# Reshaping a minibinder against an MmcQ-like protein

Our target is an MmcQ-like protein from Alphaproteobacteria: MPEAKEDYPFGPDVQVFKIKDKLFAILTKRQGTHRINLKCHPEEALILREIFKDVIPGYHMNKMHWNTVILNNSIPDEEIKRMIDRSYCLVVKKLKKKIREVLEIKHGHKKVFNSFSSPWV

Our starting design is a 74-residue minibinder: QNYSVYNIKSYSEFLQRMKRAFGDEIDEKLKKYEKSLKKLFKVLLKAKGERKIDVVVAIRQGLEDDDLDFVLSQ

Predicted starting complex, target first:
Amino acid sequence: MPEAKEDYPFGPDVQVFKIKDKLFAILTKRQGTHRINLKCHPEEALILREIFKDVIPGYHMNKMHWNTVILNNSIPDEEIKRMIDRSYCLVVKKLKKKIREVLEIKHGHKKVFNSFSSPWV
Amino acid sequence: QNYSVYNIKSYSEFLQRMKRAFGDEIDEKLKKYEKSLKKLFKVLLKAKGERKIDVVVAIRQGLEDDDLDFVLSQ
Repeated sequence: MPEAKEDYPFGPDVQVFKIKDKLFAILTKRQGTHRINLKCHPEEALILREIFKDVIPGYHMNKMHWNTVILNNSIPDEEIKRMIDRSYCLVVKKLKKKIREVLEIKHGHKKVFNSFSSPWV
Repeated sequence: QNYSVYNIKSYSEFLQRMKRAFGDEIDEKLKKYEKSLKKLFKVLLKAKGERKIDVVVAIRQGLEDDDLDFVLSQ
């Protein structure tokens, strides 16, 4: 994901991922398993929680808010990658137009907007 | 110094970590949510084990979404 930056503001067990200082993912390390919190379209979030037991409600379930994905190998890696891509695209979509255009010029439309055609972005 | 979420003991240390988490918006958010942040820090101190992770994640997301008062209601 172009220009994604990571940081550990609360130590090694809480890793945040940002694009242009906007949060799109939080990876947490727990005893026993990892979790990733992702932004998700509210309608997709409901569908994902019906399909996958290990997708559970995050914060602010009534808007474009956070889903929690428990990473215990029950969800295929490619599906998790698509969820991360959609979260990244949701955040990029809300960036100022000038910033989005610079990202597109530097990295190409396909890499920045990979999931943009999705009905859930 | 140990940077673990489990070893945050003071409000000033907690704020230092929050400031690192945000770019240019941090001063405005800290001013807006000062009372809520102090209350949530007390929740963080009382939380045991991995619930501390849950609390810091909730605070980080609430600040990002500019809705920390909703987090406090949880």

Let's begin with the site. On one side, a target loop presents P9 and F10 to the binder's N-terminal segment and first helix. In the middle, the binder's third helix crosses target strands bearing the nonpolar L23 and I26. Around them lie the target's basic K22, R30 and K39 and its aromatic Y59, H60 and W66.

None of these binders has been made or assayed, so every structure and outcome is a prediction. We build each mutant from the best design so far, the template, and compare it with that template. Residues belong to the binder unless I assign them to the target.

## 1. E64K

This change is predicted to destabilize the complex severely. In the template, E64 on the third helix lies against target L23 and hydrogen-bonds to its backbone. With lysine there, the binder cannot be placed reliably. Plausibly, the trouble comes from losing a hydrogen-bond acceptor while bringing positive charge near target K22 and K39. We keep E64.

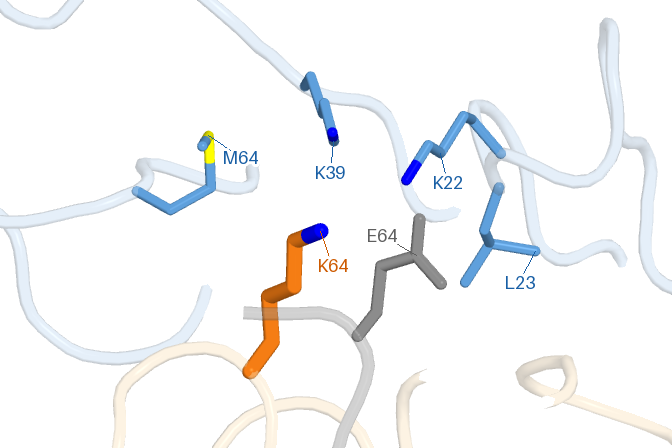
E64K beside target K22, L23, K39 and M64, with the old side chain gray, the new one orange and target residues blue. In every panel, a dashed line is a polar contact in that particular model; the text follows the consensus of the predictions, so the two can differ.

## 2. E50L+V57Y+D67L

Predicted affinity falls steeply, and the template stands. E50 normally hydrogen-bonds to the backbone of target Q31, D67 hydrogen-bonds to target H60, and V57 rests on target I26. Leucine side chains cannot make those bonds, and tyrosine may crowd the valine's space. Without a trustworthy bound structure, we cannot divide the blame.

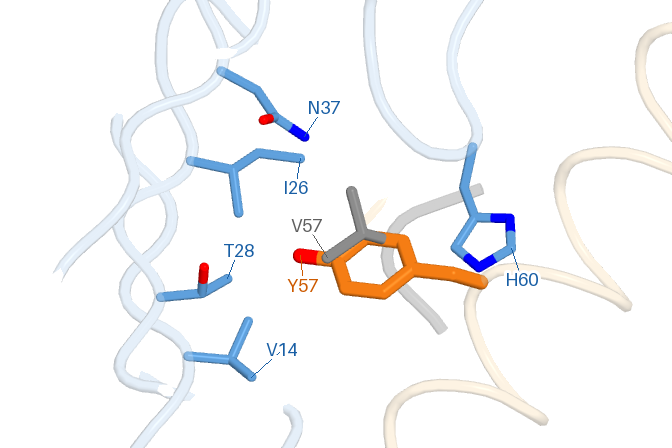
V57Y with target V14, I26, T28, N37 and H60.

## 3. R17Q

Here predicted affinity is essentially unchanged. Glutamine on the first helix leans against target P9 and F10 just as arginine does, and I8 picks up contact with target F10. That suggests the positive charge at 17 contributes little. We stay with the starting design.

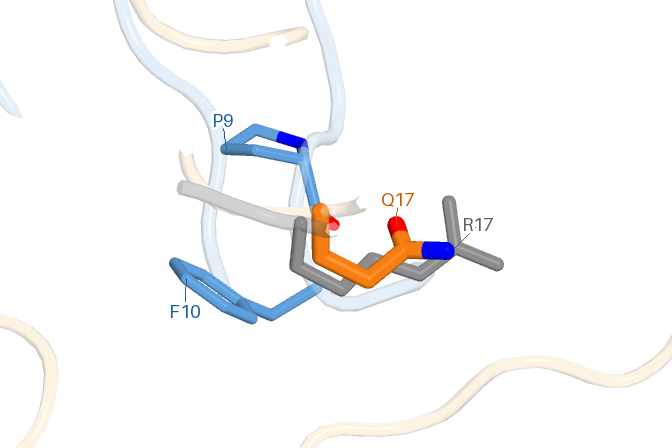
R17Q next to target P9 and F10.

## 4. R17L+D54Y+Q61K

The combination is computed to be strongly unfavorable, so we leave it behind. It removes the salt bridge from D54 to target R30 and replaces Q61, which sits among target I26, Y59 and W66. It also alters position 17, beside target P9 and F10. No dependable binding arrangement emerges, so I can only suggest that the lost charge pair and a lysine in largely nonpolar surroundings are costly.

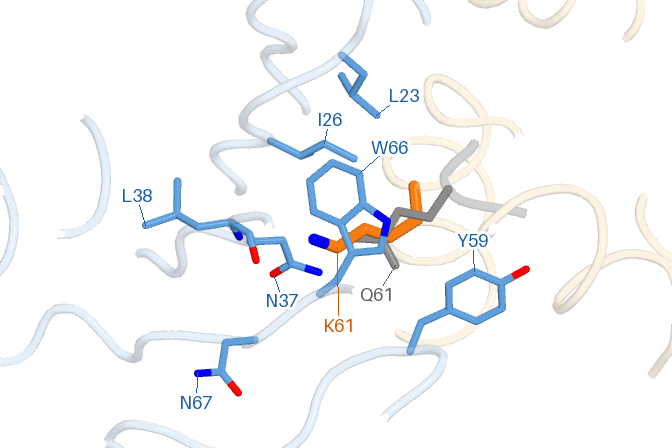
Q61K, laid onto the earlier design's pose, with target L23, I26, N37, L38, Y59, W66 and N67.

## 5. Q61M

Predicted affinity rises. Methionine gives up glutamine's hydrogen bond to target N37 and its contact with target Y59, but nestles against target I26, N37 and W66. Elsewhere, I8 gains contact with target F10. My reading is that a flexible, nonpolar side chain suits this spot better than a polar one. Q61M enters the template.

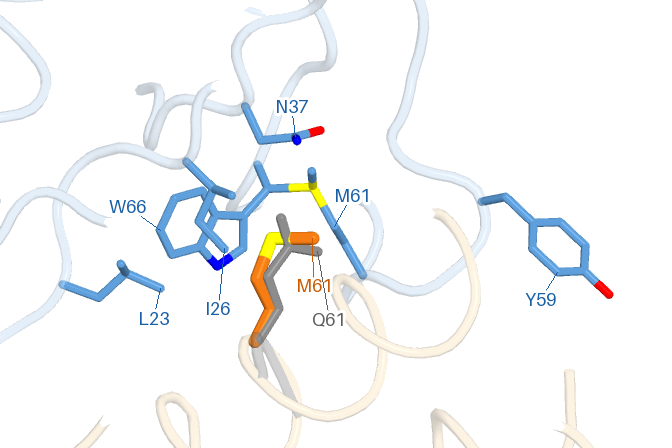
Q61M among target L23, I26, N37, Y59, M61 and W66.

## 6. E50R+I53Y+V71S

These changes are expected to hurt binding badly, and none is kept. In the template, E50 lies along target R30 and Q31, I53 meets target T28 and R30, and V71 only grazes target H60. The mutant's position on the target is uncertain. Repulsion between the new R50 and target R30 is a reasonable suspect, though it is not tested alone.

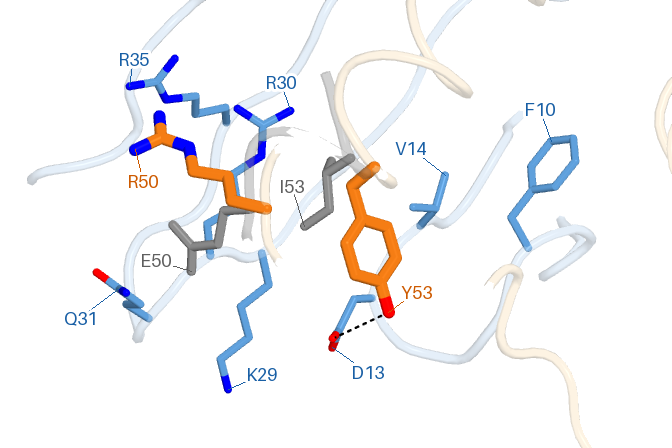
I53Y and E50R with target F10, D13, V14, K29, R30, Q31 and R35.

## 7. I53Y+R60L+D65W

The net effect is computed to be about neutral. Y53 hydrogen-bonds to target D13, and L60 reaches target F10 as well as L23 and I26. Meanwhile, W65 still touches target K39 and W66 but lacks aspartate's salt bridge and hydrogen bond, and V57 loses target I26. Gains and losses may cancel. The template stays as it is.

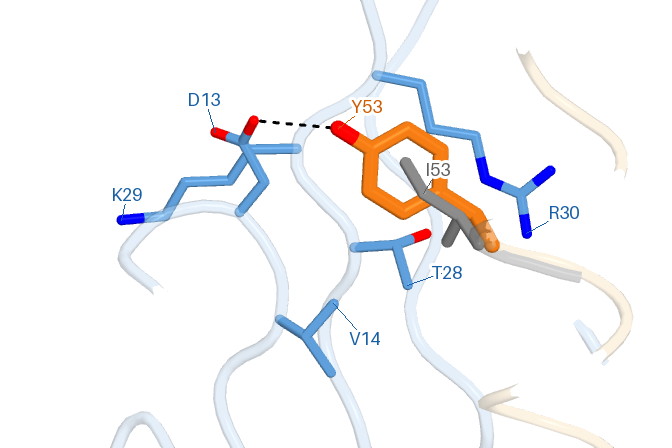
I53Y with target D13, V14, T28, K29 and R30.

## 8. M18F+I53E+R60L

Together, these changes are predicted to stabilize the complex. F18 takes over methionine's contact with target F10, now ring against ring. L60 keeps arginine's contacts with target L23 and I26 and adds target F10. E53 leaves target T28 and R30 for target D13, an unpromising meeting of like charges. Better nonpolar burial may outweigh that repulsion, but we cannot credit any single change. All three go forward.

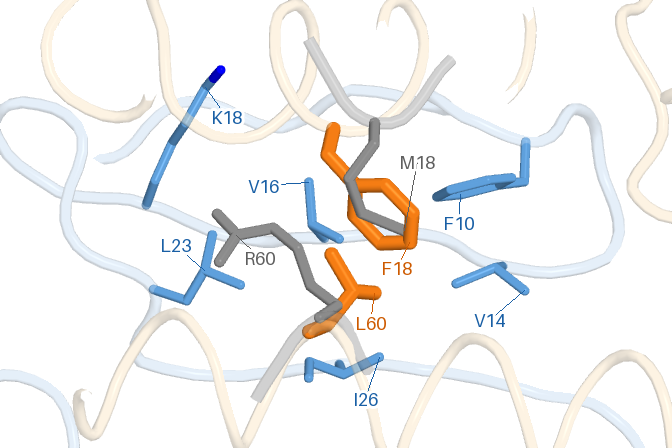
R60L and M18F with target F10, V14, V16, K18, L23 and I26.

## 9. F18W+E64N+D65R

Predicted affinity is far lower, and we keep the template. W18 still meets target F10, but L60 no longer does. N64 preserves the hydrogen bond to the backbone of target L23 while losing the salt bridge to target K39. R65 abandons the hydrogen bond to target W66 and turns toward target H60 and H65. Removing both acids beside a target lysine probably matters, and the larger ring at 18 may add to the cost.

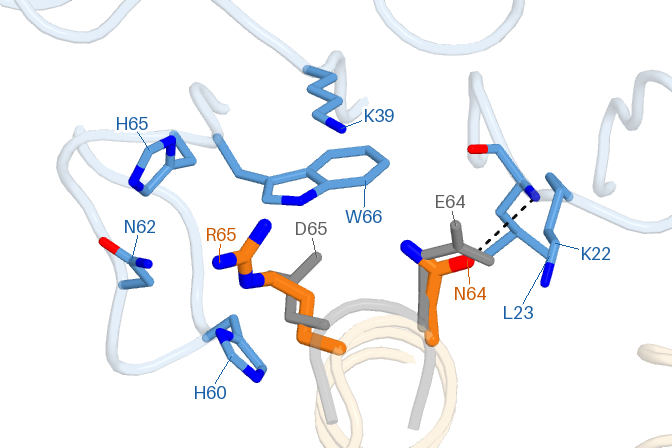
E64N and D65R with target K22, L23, K39, H60, N62, H65 and W66.

## 10. S4R+R17F+E64L

This mutant is predicted to destabilize the complex greatly, and we discard it. S4 has little target contact to lose. However, R17 hydrogen-bonds to the backbone of target P9, and E64 bonds to the backbone of target L23 and pairs with target K39. Phenylalanine and leucine cannot supply those polar links. That may explain the result, though we have no reliable model of the bound mutant.

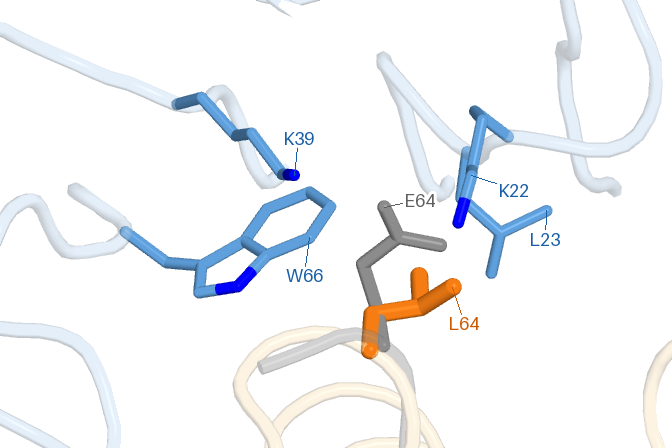
E64L, laid onto the earlier design's pose, with target K22, L23, K39 and W66.

## 11. D65K

The charge reversal is expected to hurt. Aspartate hydrogen-bonds to target W66, whereas lysine lies against target H65 and approaches the like charge of target K94. The neighboring E64 also loses its hold on target K22 and L23, including the backbone hydrogen bond. So a positive charge here seems to disturb more than its own contacts. D65 stays.

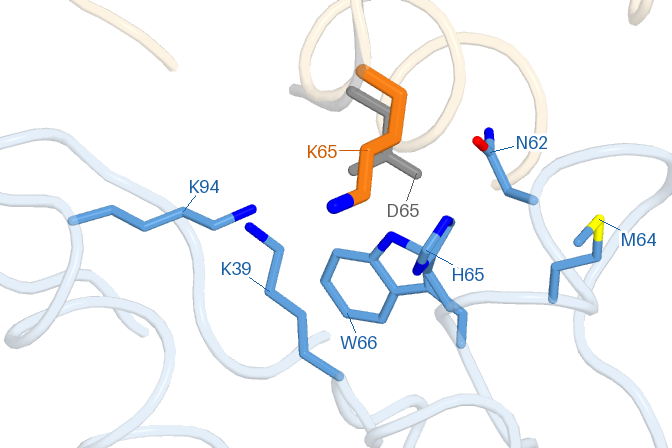
D65K with target K39, N62, M64, H65, W66 and K94.

## 12. V57N+A58G+E64D

Predicted affinity falls, so the template holds. N57 trades nonpolar contact with target I26 for a hydrogen bond to target T28. Position 58 still only brushes target Y59, although glycine may loosen the helix. D64 keeps the salt bridge to target K39 but loses target K22 and L23, perhaps because aspartate is too short to span the site.

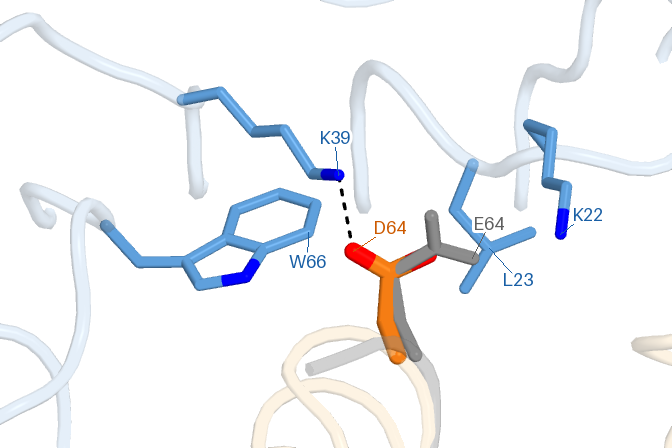
E64D with target K22, L23, K39 and W66.

## 13. R17G+R20Q+A58S

This set is computed to be favorable. G17 gives up arginine's hydrogen bond to the backbone of target P9. Q20 replaces a salt bridge to target D7 with a hydrogen bond and also bonds to the backbone of target Y8. S58 makes no lasting contact. Elsewhere, Y3 gains target F10, Y6 gains target D13 and E53 gains target V14. The binder may settle more closely around the target loop, though the changes are not tested separately. All three join the template.

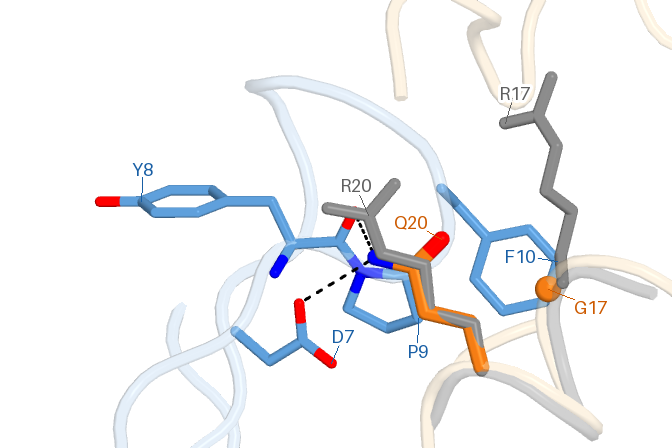
R20Q and R17G with target D7, Y8, P9 and F10.

## 14. F14Y+V56L+E64Y

We see a large drop in predicted affinity and keep none of these. Position 14 remains at the fringe of target F10. L56 touches that ring as valine does, but L60 loses it. Y64 has the same target neighbors as glutamate, yet lacks the bond to the backbone of target L23 and the salt bridge to target K39. Simply filling this space appears to be insufficient.

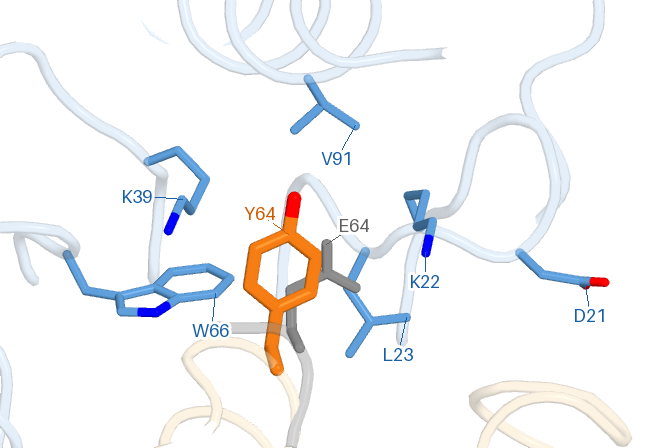
E64Y with target D21, K22, L23, K39, W66 and V91.

## 15. F22N+E64D

The pair is computed to be unfavorable and is set aside. F22, on the first helix, covers target L23, which asparagine scarcely reaches. D64 again pairs with target K39 but misses the backbone of target L23. Both changes loosen contact with the same target leucine, so either could be responsible.

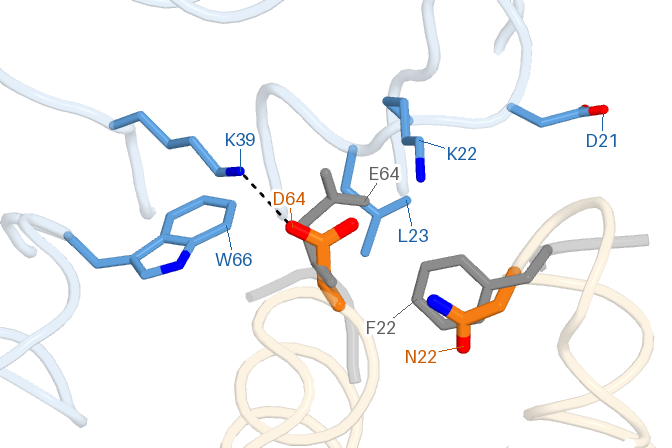
E64D and F22N with target D21, K22, L23, K39 and W66.

## 16. D65N+Q74R

Predicted affinity holds roughly level. N65 loses the salt bridge to target K39 but keeps the hydrogen bond to target W66 and touches target M61. At the binder's C terminus, R74 loses only a glancing contact with target Y59. A negative charge at 65 therefore looks dispensable, at least with E64 beside it. The template is unchanged.

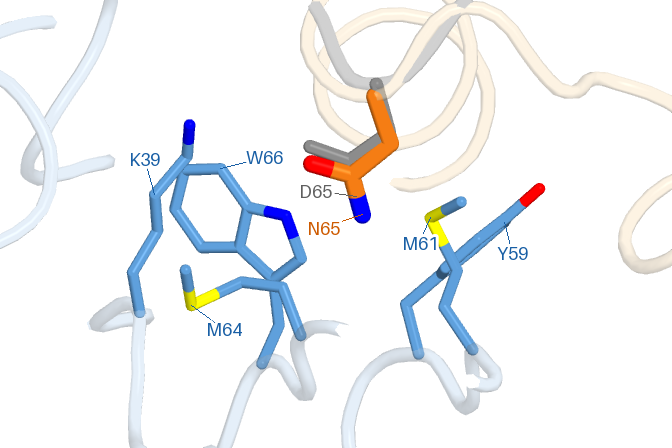
D65N with target K39, Y59, M61, M64 and W66.

## 17. G17L+V57F

These larger side chains are expected to hurt a great deal. L17 reaches target F10, and F57 leaves target I26 for target V14, T28 and Y59. Meanwhile, the backbone hydrogen bond between V5 and target F10 disappears, as do the contacts of Y3 with target F10 and Y6 with target D13. The added bulk may push the N-terminal segment out of position. We keep G17 and V57.

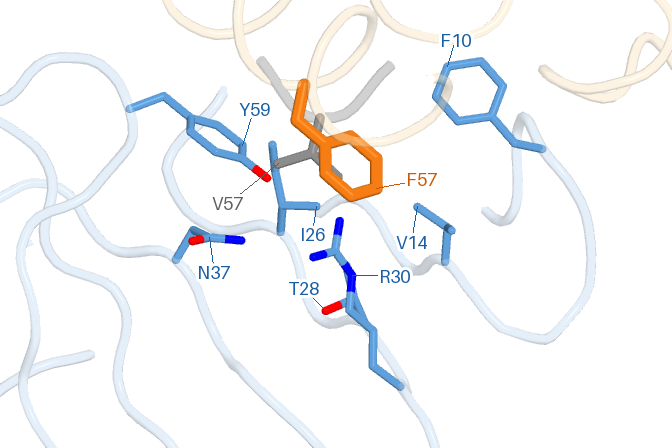
V57F with target F10, V14, I26, T28, R30, N37 and Y59.

## 18. V43R+E64Q

Predicted affinity is higher. Position 43, on the second helix, has no persistent target contact before or after. Q64 retains target K22 and L23, including the backbone hydrogen bond, but loses target W66 and the salt bridge to target K39. E50 gains contact with target Q31, and M61 with target N37. These contacts do not clearly explain the gain, though they suggest that the salt bridge is optional. Both changes enter the template.

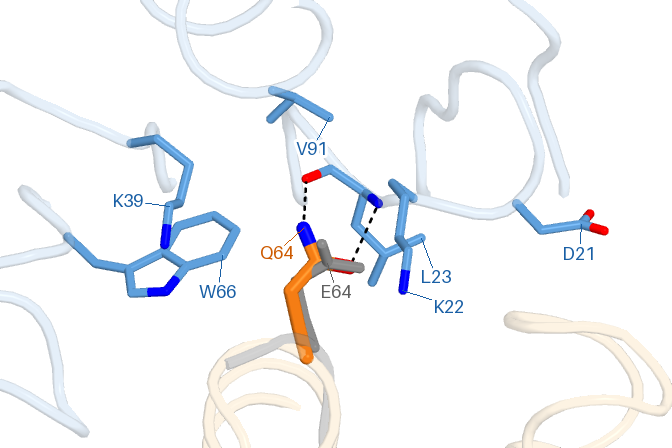
E64Q with target D21, K22, L23, K39, W66 and V91.

## 19. S4R+G23R+V56Y

This combination is predicted to destabilize the complex, and we do not adopt it. R4, like serine, only skims the target loop. R23 touches target D21 but also approaches the positive charge of target K18. Y56 stays against target F10, while Y6 loses target D13. Repulsion or crowding could each contribute.

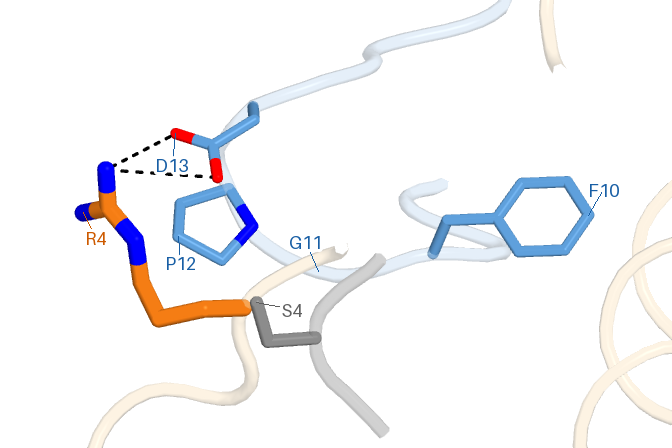
S4R with target F10, G11, P12 and D13.

## What this target asks of a binder

The best design overall is mutant 18: QNYSVYNIKSYSEFLQGFKQAFGDEIDEKLKKYEKSLKKLFKRLLKAKGERKEDVVVSILMGLQDDDLDFVLSQ

It carries R17G+M18F+R20Q+V43R+I53E+A58S+R60L+Q61M+E64Q. Its predicted affinity is far higher than that of the starting design, and its interface is modelled with confidence.

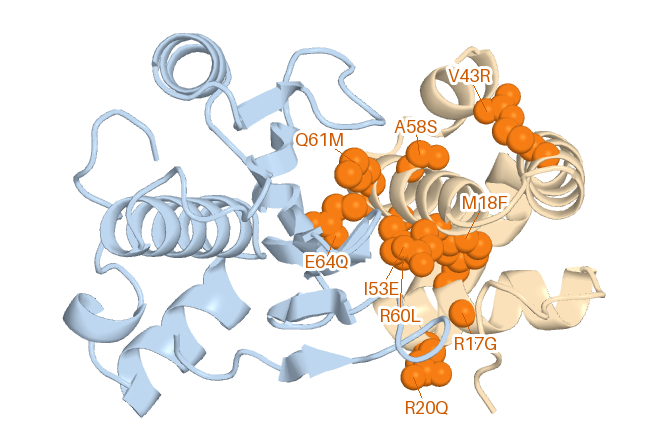
The whole final complex, with the target pale blue, the binder pale orange and side chains that differ from the start as orange spheres.

So what do the predictions favor? First, they favor a nonpolar center. I8, F18, V56 and L60 gather around target F10, while F22, V57, L60 and M61 cover the patch formed by target L23, I26 and W66. Methionine at 61 is the only improvement isolated by a single change. Position 57 appears to want a small nonpolar residue, since every mutant with an aromatic or polar replacement fares worse, though always alongside other changes.

Second, they favor well-placed hydrogen bonds. At 64, glutamine or glutamate reaches the backbone of target L23, and length and bonding ability seem to matter more than negative charge. At 65, aspartate or asparagine bonds to target W66, although tryptophan is tolerated in one combination. Around the edges, the best design keeps the backbone bond from V5 to target F10, uses Q20 against target D7, and pairs the acidic E50 and D54 with target R30.

Finally, the predictions argue most directly against positive charge at 64 or 65, where lysine alone is expected to hurt. More tentatively, they discourage removing the acids near target R30, or adding bulk that wins local contacts while displacing the N-terminal segment.